Designing a Minibinder for a Gemmata RNA Methyltransferase

The target is an RNA methyltransferase from Gemmata, or possibly one domain of it. Its site consists mainly of strands and loops, with aromatic and aliphatic side chains lying among charged ones.

Target sequence: MPGPRKTSAKATTDPQLVERVRVVLNGTRSVVEKKLFGGIAWLLNGNVCVGVWQRWLIARLGGDDVAALRDPNVRPFDITGKPMRGWVKVEPAGCATDDELRDWVQQCVAFVRTLPVK

The starting binder, a helical protein of 72 residues: NLEEEVEELIAQLLEIIENPENPERAKRDFRRIQRRLRRAIEELEEEDEEAAARFRKEIRKLFFIYDLIILS

Folding the sequences together gives this model.
């Protein structure tokens, strides 16, 4: 059953959350979906906008990251305890409804549209 | 020993993530270290399955973060 890639098969990206993000972004032009190690990212005009890693939505908010962290369903997205500034991790409870997910994704889109096109 | 080798390789990945200077060199170095890590952890699993499992969890996140950074 597990082949050469058995180490991360059980901690794979939540396919239901991935599909929900696809639906939200369906009407957004210039979006490219890209498979990453253990996750998926969506790029808008060549800039990473939002991702899914394991059970979490990975949201690129730029300077709004600090305000978002006041939400109890939002966690730092970190490297060994050091937060990646501009990025947060949203718990499943924070995007359980389609309206909640859409709101997070639209905030990411709004931020990325401020960046240069790549 | 294998556990020390794994820890050193993780430290090298963290250095690349935190100091993104030359992107083409960083990509090559990261890929090389990534392959060495996978092999070292497979070998460690034969000696210490619990340690290997812990390191696998840690590196899964690092590999995702690196991919995210290189695209962003």
């Amino acid at each position: 059953m597990p082949g050469p890639r058995k180490t991360s098969a059980k901690a794979t990206t939540d396919p239901q959350l991935v599909e929900r993000v696809r639906v939200v972004l369906n009407g957004t032009r210039s979006v490219v979906e890209k498979k990453l190690f253990g996750g998926i990212a969506w790029l808008l005009n060549g800039n990473v906008c939002v991702g899914v890693w394991q059970r979490w939505l990975i949201a690129r908010l730029g300077g709004d990251d600090v305000a978002a962290l006041r939400d109890p369903n939002v966690r730092p997205f970190d490297i060994t305890g050091k937060p990646m500034r501009g990025w947060v991790k949203v718990e499943p409870a924070g995007c359980a409804t389609d309206d909640e997910l859409r709101d997070w994704v639209q905030q990411c889109v709004a931020f990325v549209r401020t960046l240069p096109v790549k | 020993n294998l556990e020390e080798e794994v820890e050193e390789l993780i430290a090298q990945l963290l250095e690349i993530i935190e100091n993104p200077e030359n992107p083409e060199r960083a990509k090559r170095d990261f890929r090389r270290i990534q392959r060495r890590l996978r092999r070292a952890i497979e070998e460690l699993e034969e000696e210490d399955e619990e340690a290997a499992a812990r390191f696998r969890k840690e590196i899964r996140k690092l590999f995702f973060i690196y991919d995210l950074i290189i695209l962003s």

All structures and binding changes here are computed predictions, not measurements. Each mutant is built from the current lead and compared with it, beginning with the starting binder. Substitutions are always in the binder.

1. With arginine 38 to glutamate, leucine 62 to lysine and leucine 71 to asparagine, is the binder a weaker or stronger partner? Much weaker, it appears. No reliable pose emerges. Binder Arg38 and Leu62 only graze the target, and Leu71 hydrogen-bonds to target Lys118 through backbone, so the old contacts do not single out a cause.

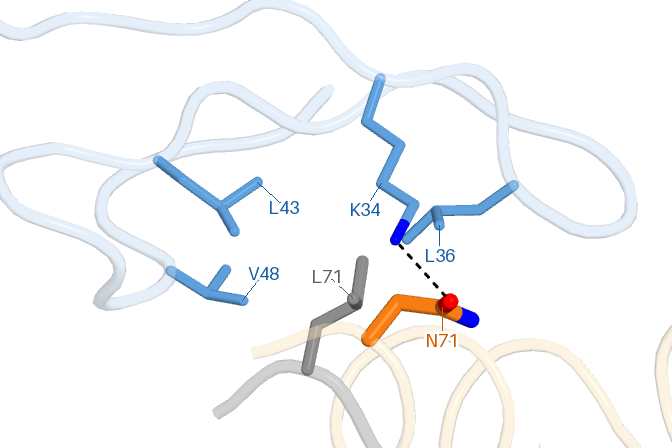
Leucine 71 to asparagine near target Lys34, Leu36, Leu43 and Val48, with the old side chain gray, the new orange and the target blue. Here and below, any dashes link polar atoms that lie close in one sampled model; the text goes by what most predictions agree on, which may be fewer bonds.

2. Would lysine 61 to leucine and leucine 68 to serine compromise the binder's hold? Yes, probably severely, and the model cannot place the mutant with confidence. Both sit in helix 3. Leucine cannot reproduce binder Lys61's salt bridge to target Asp78, and small, polar serine is a poor replacement for Leu68 against target Leu36 and Trp87.

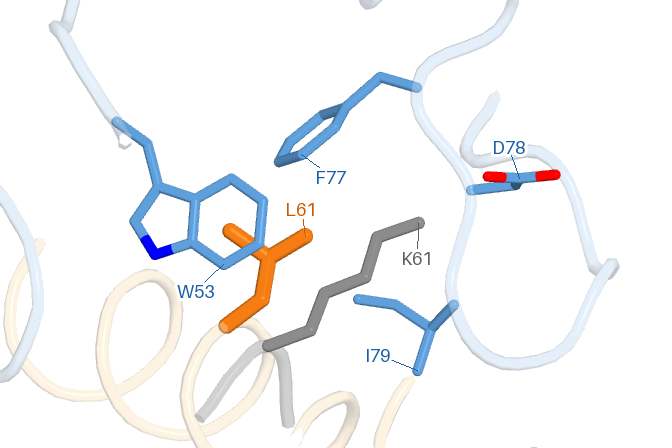
Lysine 61 to leucine, with target Trp53, Phe77, Asp78 and Ile79.

3. Do glutamate 18 to lysine and phenylalanine 64 to methionine impair binding? Yes, predicted binding is impaired. The charge reversal in helix 1 removes a salt bridge to target Lys82. Binder Met64 keeps target Leu36, Trp53 and Phe77 and adds Phe37, but loses Gly39 and Ile58, perhaps filling the space less well than a ring. Binder Leu71's backbone bond also disappears.

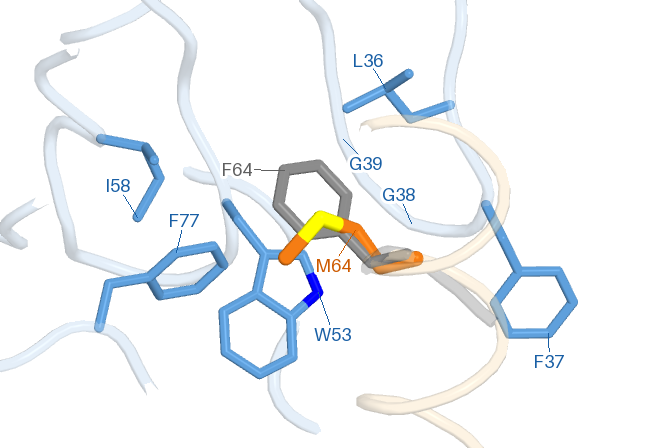
Phenylalanine 64 to methionine, with target Leu36, Phe37, Trp53, Ile58 and Phe77.

4. Do isoleucine 65 to valine and leucine 68 to phenylalanine improve or worsen binding? They worsen it greatly in the model. Binder Val65 keeps the same partners, and Phe68 even adds target Ala41, Val48 and Ile58. But binder Lys61 loses its salt bridge and hydrogen bond to target Asp78. The larger ring may alter how the helix sits, at the expense of these polar contacts.

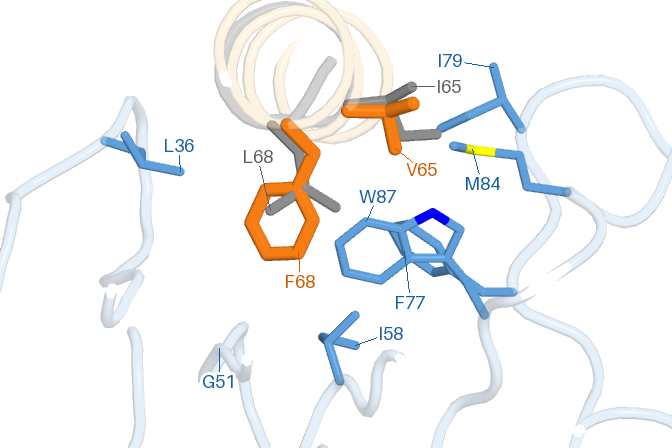
Leucine 68 to phenylalanine and isoleucine 65 to valine, with target Leu36, Ile58, Phe77, Ile79, Met84 and Trp87.

5. Would you expect lysine 61 to histidine, leucine 68 to isoleucine and leucine 71 to phenylalanine to destabilise the complex? Yes, likely by a wide margin, with no dependable pose. Histidine, shorter and mostly neutral, is ill suited to pairing with target Asp78. Isoleucine stays hydrophobic but branches nearer the backbone, and may fit differently against target Leu36 and Trp87.

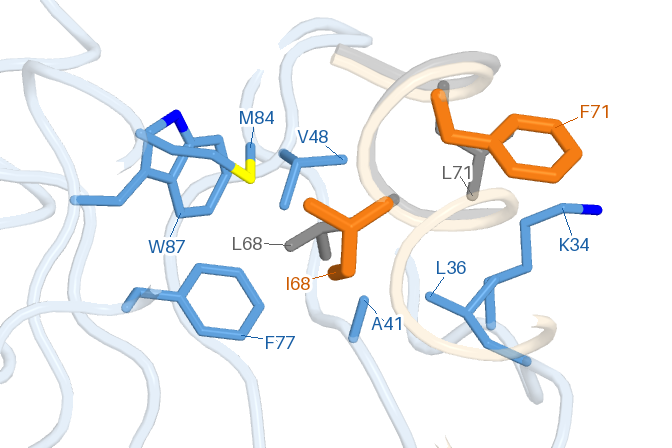
Leucine 68 to isoleucine and leucine 71 to phenylalanine, with target Lys34, Leu36, Val48 and Trp87.

6. Do glutamine 34 to lysine and alanine 53 to glutamate make a weaker or stronger partner? Stronger, it appears. Neither position, in helices 2 and 3 respectively, touches the target consistently before or after, so contacts do not explain the gain. This mutant becomes the current lead.

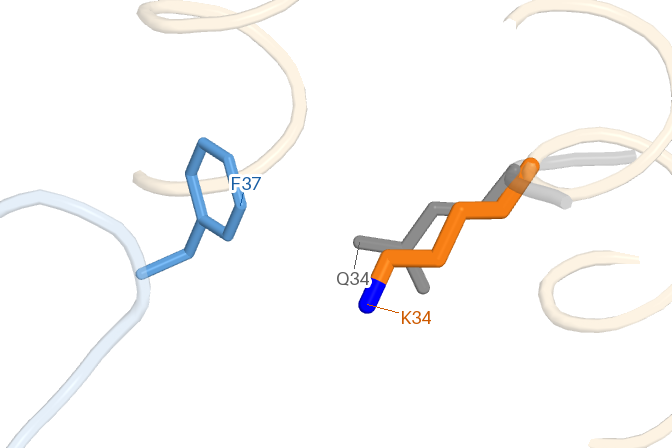
Glutamine 34 to lysine, with target Phe37.

7. Would arginine 60 to glutamine, leucine 68 to glutamate and isoleucine 69 to alanine loosen the hold? Yes, probably a great deal. Binder Gln60 only brushes target Phe37, Glu68 abandons Leu36 and Trp87, and Ala69 loses Met84. The pose shifts, and binder Asp67 loses its hydrogen bond to the backbone of target Phe37. A carboxylate is plausibly unwelcome on the hydrophobic surface that leucine covered.

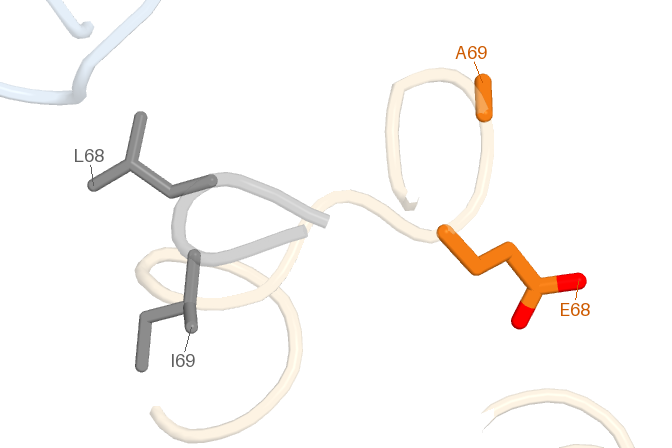
Leucine 68 to glutamate and isoleucine 69 to alanine, with the earlier binder laid onto the mutant's pose and no target residue near enough to draw.

8. Do arginine 60 to glutamine and phenylalanine 64 to glutamate impair binding? Yes, the predicted loss is large, and the pose is unresolved. Binder Phe64 nestles among target Leu36, Gly39, Trp53, Ile58 and Phe77. Burying a charge there would cost it its contact with water, making this the likelier cause, though it is not tested alone.

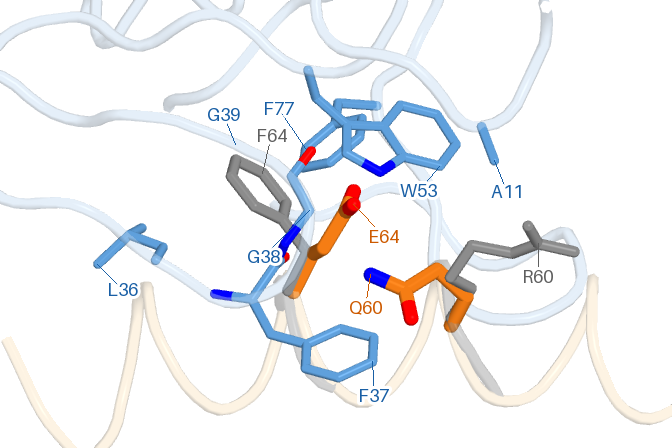
Phenylalanine 64 to glutamate and arginine 60 to glutamine, laid onto the earlier pose, with target Leu36, Phe37, Trp53 and Phe77.

9. Can you tell whether leucine 14 to serine, phenylalanine 64 to glutamine and isoleucine 65 to tryptophan improve or worsen binding? They are predicted to worsen it sharply. In a different pose, binder Ser14 hydrogen-bonds to target Thr80 and Gln64 to the backbone of Phe37, while Trp65 takes over some of Phe64's former partners. No residue at 64 now packs on target Trp53, and the new bonds apparently cannot compensate for the rearrangement.

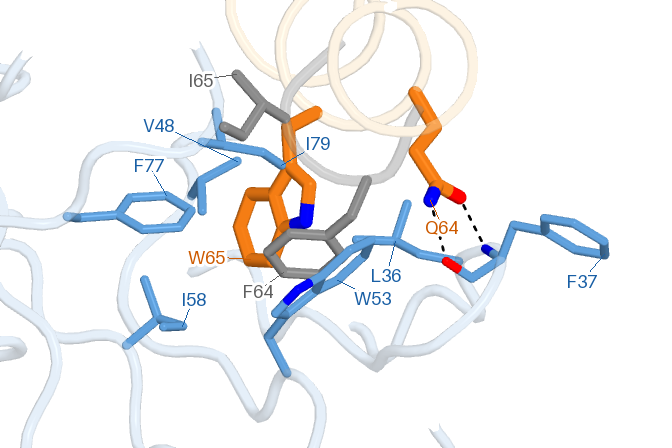
Isoleucine 65 to tryptophan and phenylalanine 64 to glutamine, with target Leu36, Phe37, Trp53, Ile58, Phe77 and Ile79.

10. Would arginine 60 to aspartate, isoleucine 69 to valine and serine 72 to leucine destabilise the complex? No, it is likely stabilised. Binder Asp60 still meets target Phe37, while Val69 nearly lets go of Met84. The terminal Leu72 keeps the backbone bond to target Lys118 and adds packing on Val48 and Trp87, and binder Leu71 gains target Lys34 and Val48. This wider hydrophobic cover may explain the gain. All three substitutions join the current lead.

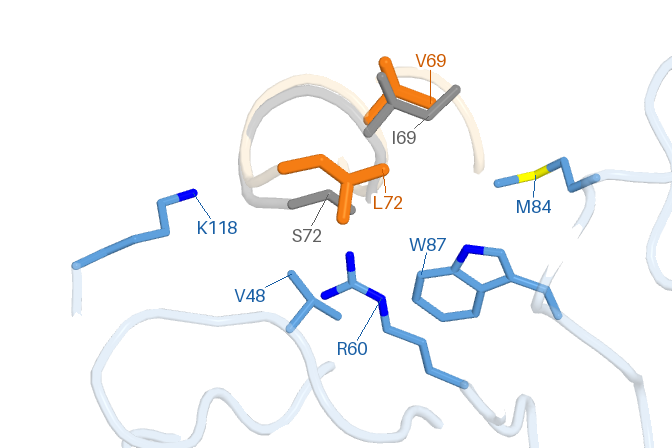
Serine 72 to leucine and isoleucine 69 to valine, with target Val48, Met84, Trp87 and Lys118.

11. Is the mutant with glutamate 18 to isoleucine, glutamate 53 to tyrosine and phenylalanine 63 to valine a weaker or stronger partner? Far weaker, it appears. Binder Ile18 cannot pair with a charge, Tyr53 trades packing on target Ser8 for a glancing touch of Lys10, and Val63 offers target Phe37 less surface. The pose shifts, separating binder Phe64 from target Ile58 and breaking binder Asp67's hydrogen bond.

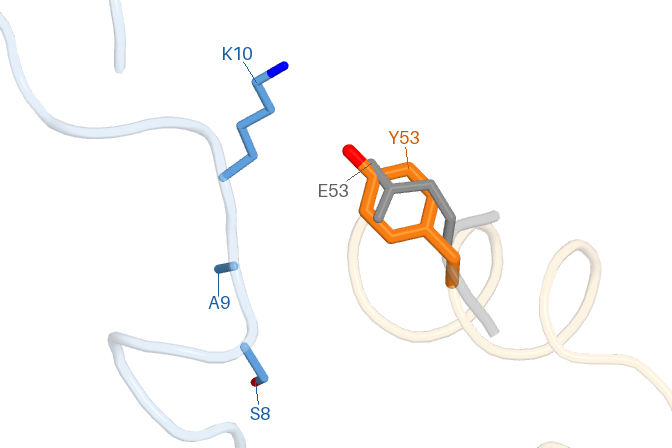
Glutamate 53 to tyrosine, with target Ser8, Ala9 and Lys10.

12. Would glutamate 49 to leucine, aspartate 60 to glutamate and phenylalanine 63 to histidine compromise the hold? Yes, likely badly. Binder Leu49 loses faint contacts with target Lys6 and Thr7. Binder Glu60 and His63 both still meet target Phe37, though polar histidine may suit that ring less well. Further off, binder Lys34 leaves target Phe37, and binder Leu71 leaves target Lys34 and Val48.

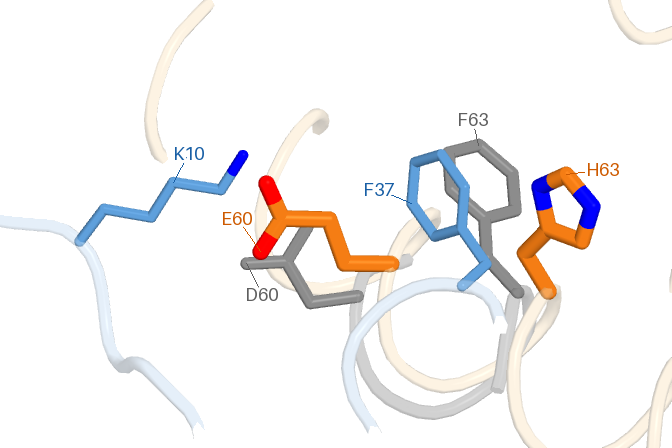
Aspartate 60 to glutamate and phenylalanine 63 to histidine, with target Lys10 and Phe37.

13. Do aspartate 67 to glycine and leucine 68 to alanine impair binding? Yes, heavily, the model suggests. Glycine removes the hydrogen bond to target Phe37's backbone and tends to loosen helices. Alanine scarcely reaches target Leu36, Val48 and Trp87. Binder Leu71 also loses its packing and backbone bond, as though the helix end has lost its support.

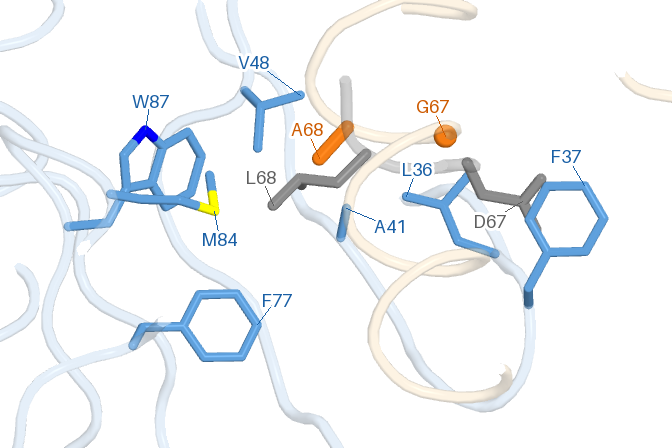
Leucine 68 to alanine and aspartate 67 to glycine, with target Leu36, Phe37, Val48 and Trp87.

14. Do isoleucine 65 to serine and leucine 71 to phenylalanine improve or worsen binding? They worsen predicted binding markedly. Binder Ser65 keeps target Ile79 but loses Phe77. Binder Phe71 exchanges target Val48 for Leu36 and gives up the bond to Lys118, while binder Leu68 parts from Leu36. Less hydrophobic surface at 65 and more bulk at 71 could both contribute.

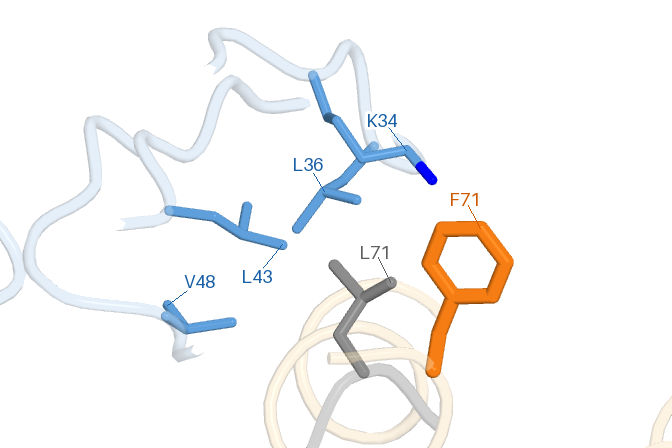
Leucine 71 to phenylalanine, with target Lys34, Leu36, Leu43 and Val48.

15. Would you expect asparagine 1 to serine, leucine 14 to isoleucine and proline 20 to isoleucine to destabilise the complex? No, it is likely more stable. Binder loop positions 1 and 20 make no lasting target contact. Binder Ile14 packs on target Ile79 instead of Thr80, a more hydrophobic pairing that may help. Binder Ile65 regains target Met84, although Leu72 leaves Trp87. The current lead takes all three substitutions.

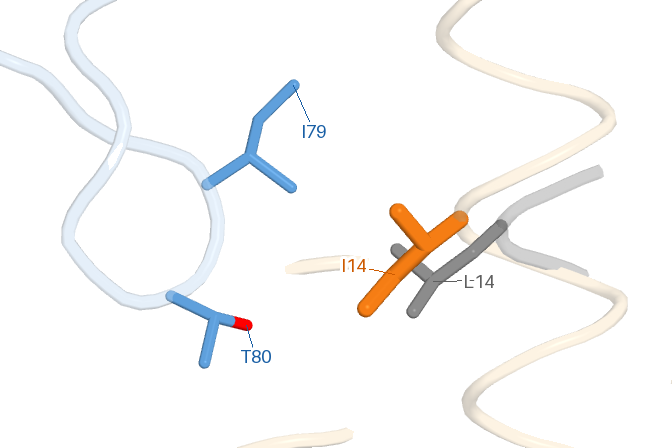
Leucine 14 to isoleucine, with target Ile79 and Thr80.

16. Do isoleucine 14 to methionine, lysine 34 to arginine and aspartate 60 to alanine give a weaker or stronger partner? Weaker, it appears. Binder Met14 moves from target Ile79 to Thr80, Arg34 loses a faint touch on Phe37, and Ala60 only skims Phe37 and Trp53. Binder Leu68 also loses target Val48. These small packing losses may add up.

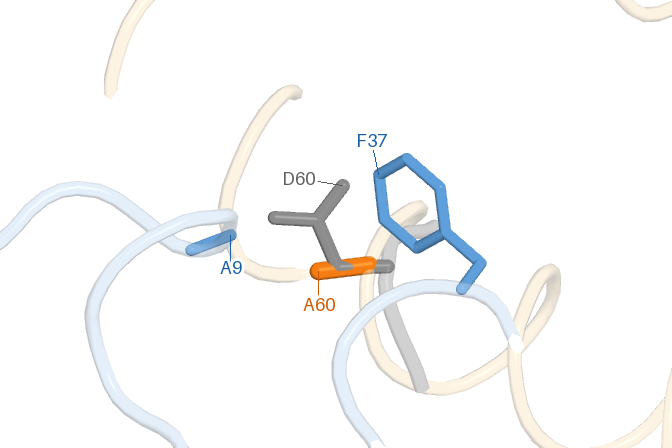
Aspartate 60 to alanine, with target Ala9 and Phe37.

The best design is mutant 15, which carries the substitutions of mutants 6 and 10. Its interface is modelled with confidence, and it is predicted to bind far better than the starting binder.

Its sequence: SLEEEVEELIAQLIEIIENIENPERAKRDFRRIKRRLRRAIEELEEEDEEAAERFRKEIDKLFFIYDLVILL

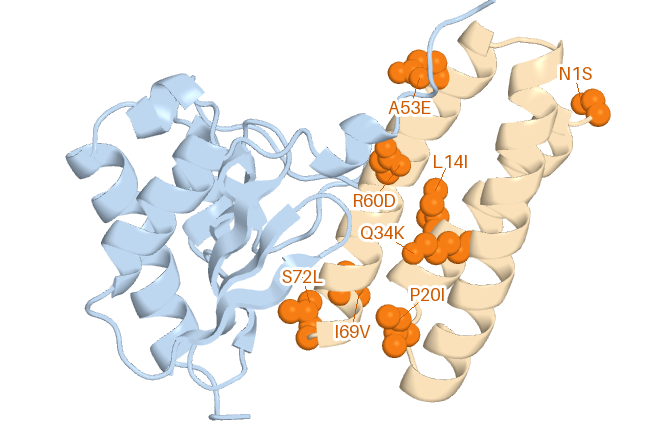
The final complex, with the target pale blue, the binder pale orange and side chains that differ from the start as orange spheres.

Because the substitutions come in groups, each position's role is an inference. The predictions favor a hydrophobic face on binder helix 3: aromatic Phe64 against target Leu36, Trp53, Ile58 and Phe77; Ile65 against Phe77, Ile79 and Met84; Leu68 against Leu36, Val48 and Trp87; and Phe63 against Phe37. Binder Leu71 and Leu72 extend it to target Val48, and Ile14 adds target Ile79.

Around that face, they favor charged partners: binder Lys61 for target Asp78, Glu18 for Lys82, and Asp67 for the backbone of Phe37. They disfavor mutants that lose these bonds, put small or polar residues at binder positions 64, 65 or 68, or add rings at 65, 68 or 71. The modelled gains all come with that central face left in place and its surroundings adjusted.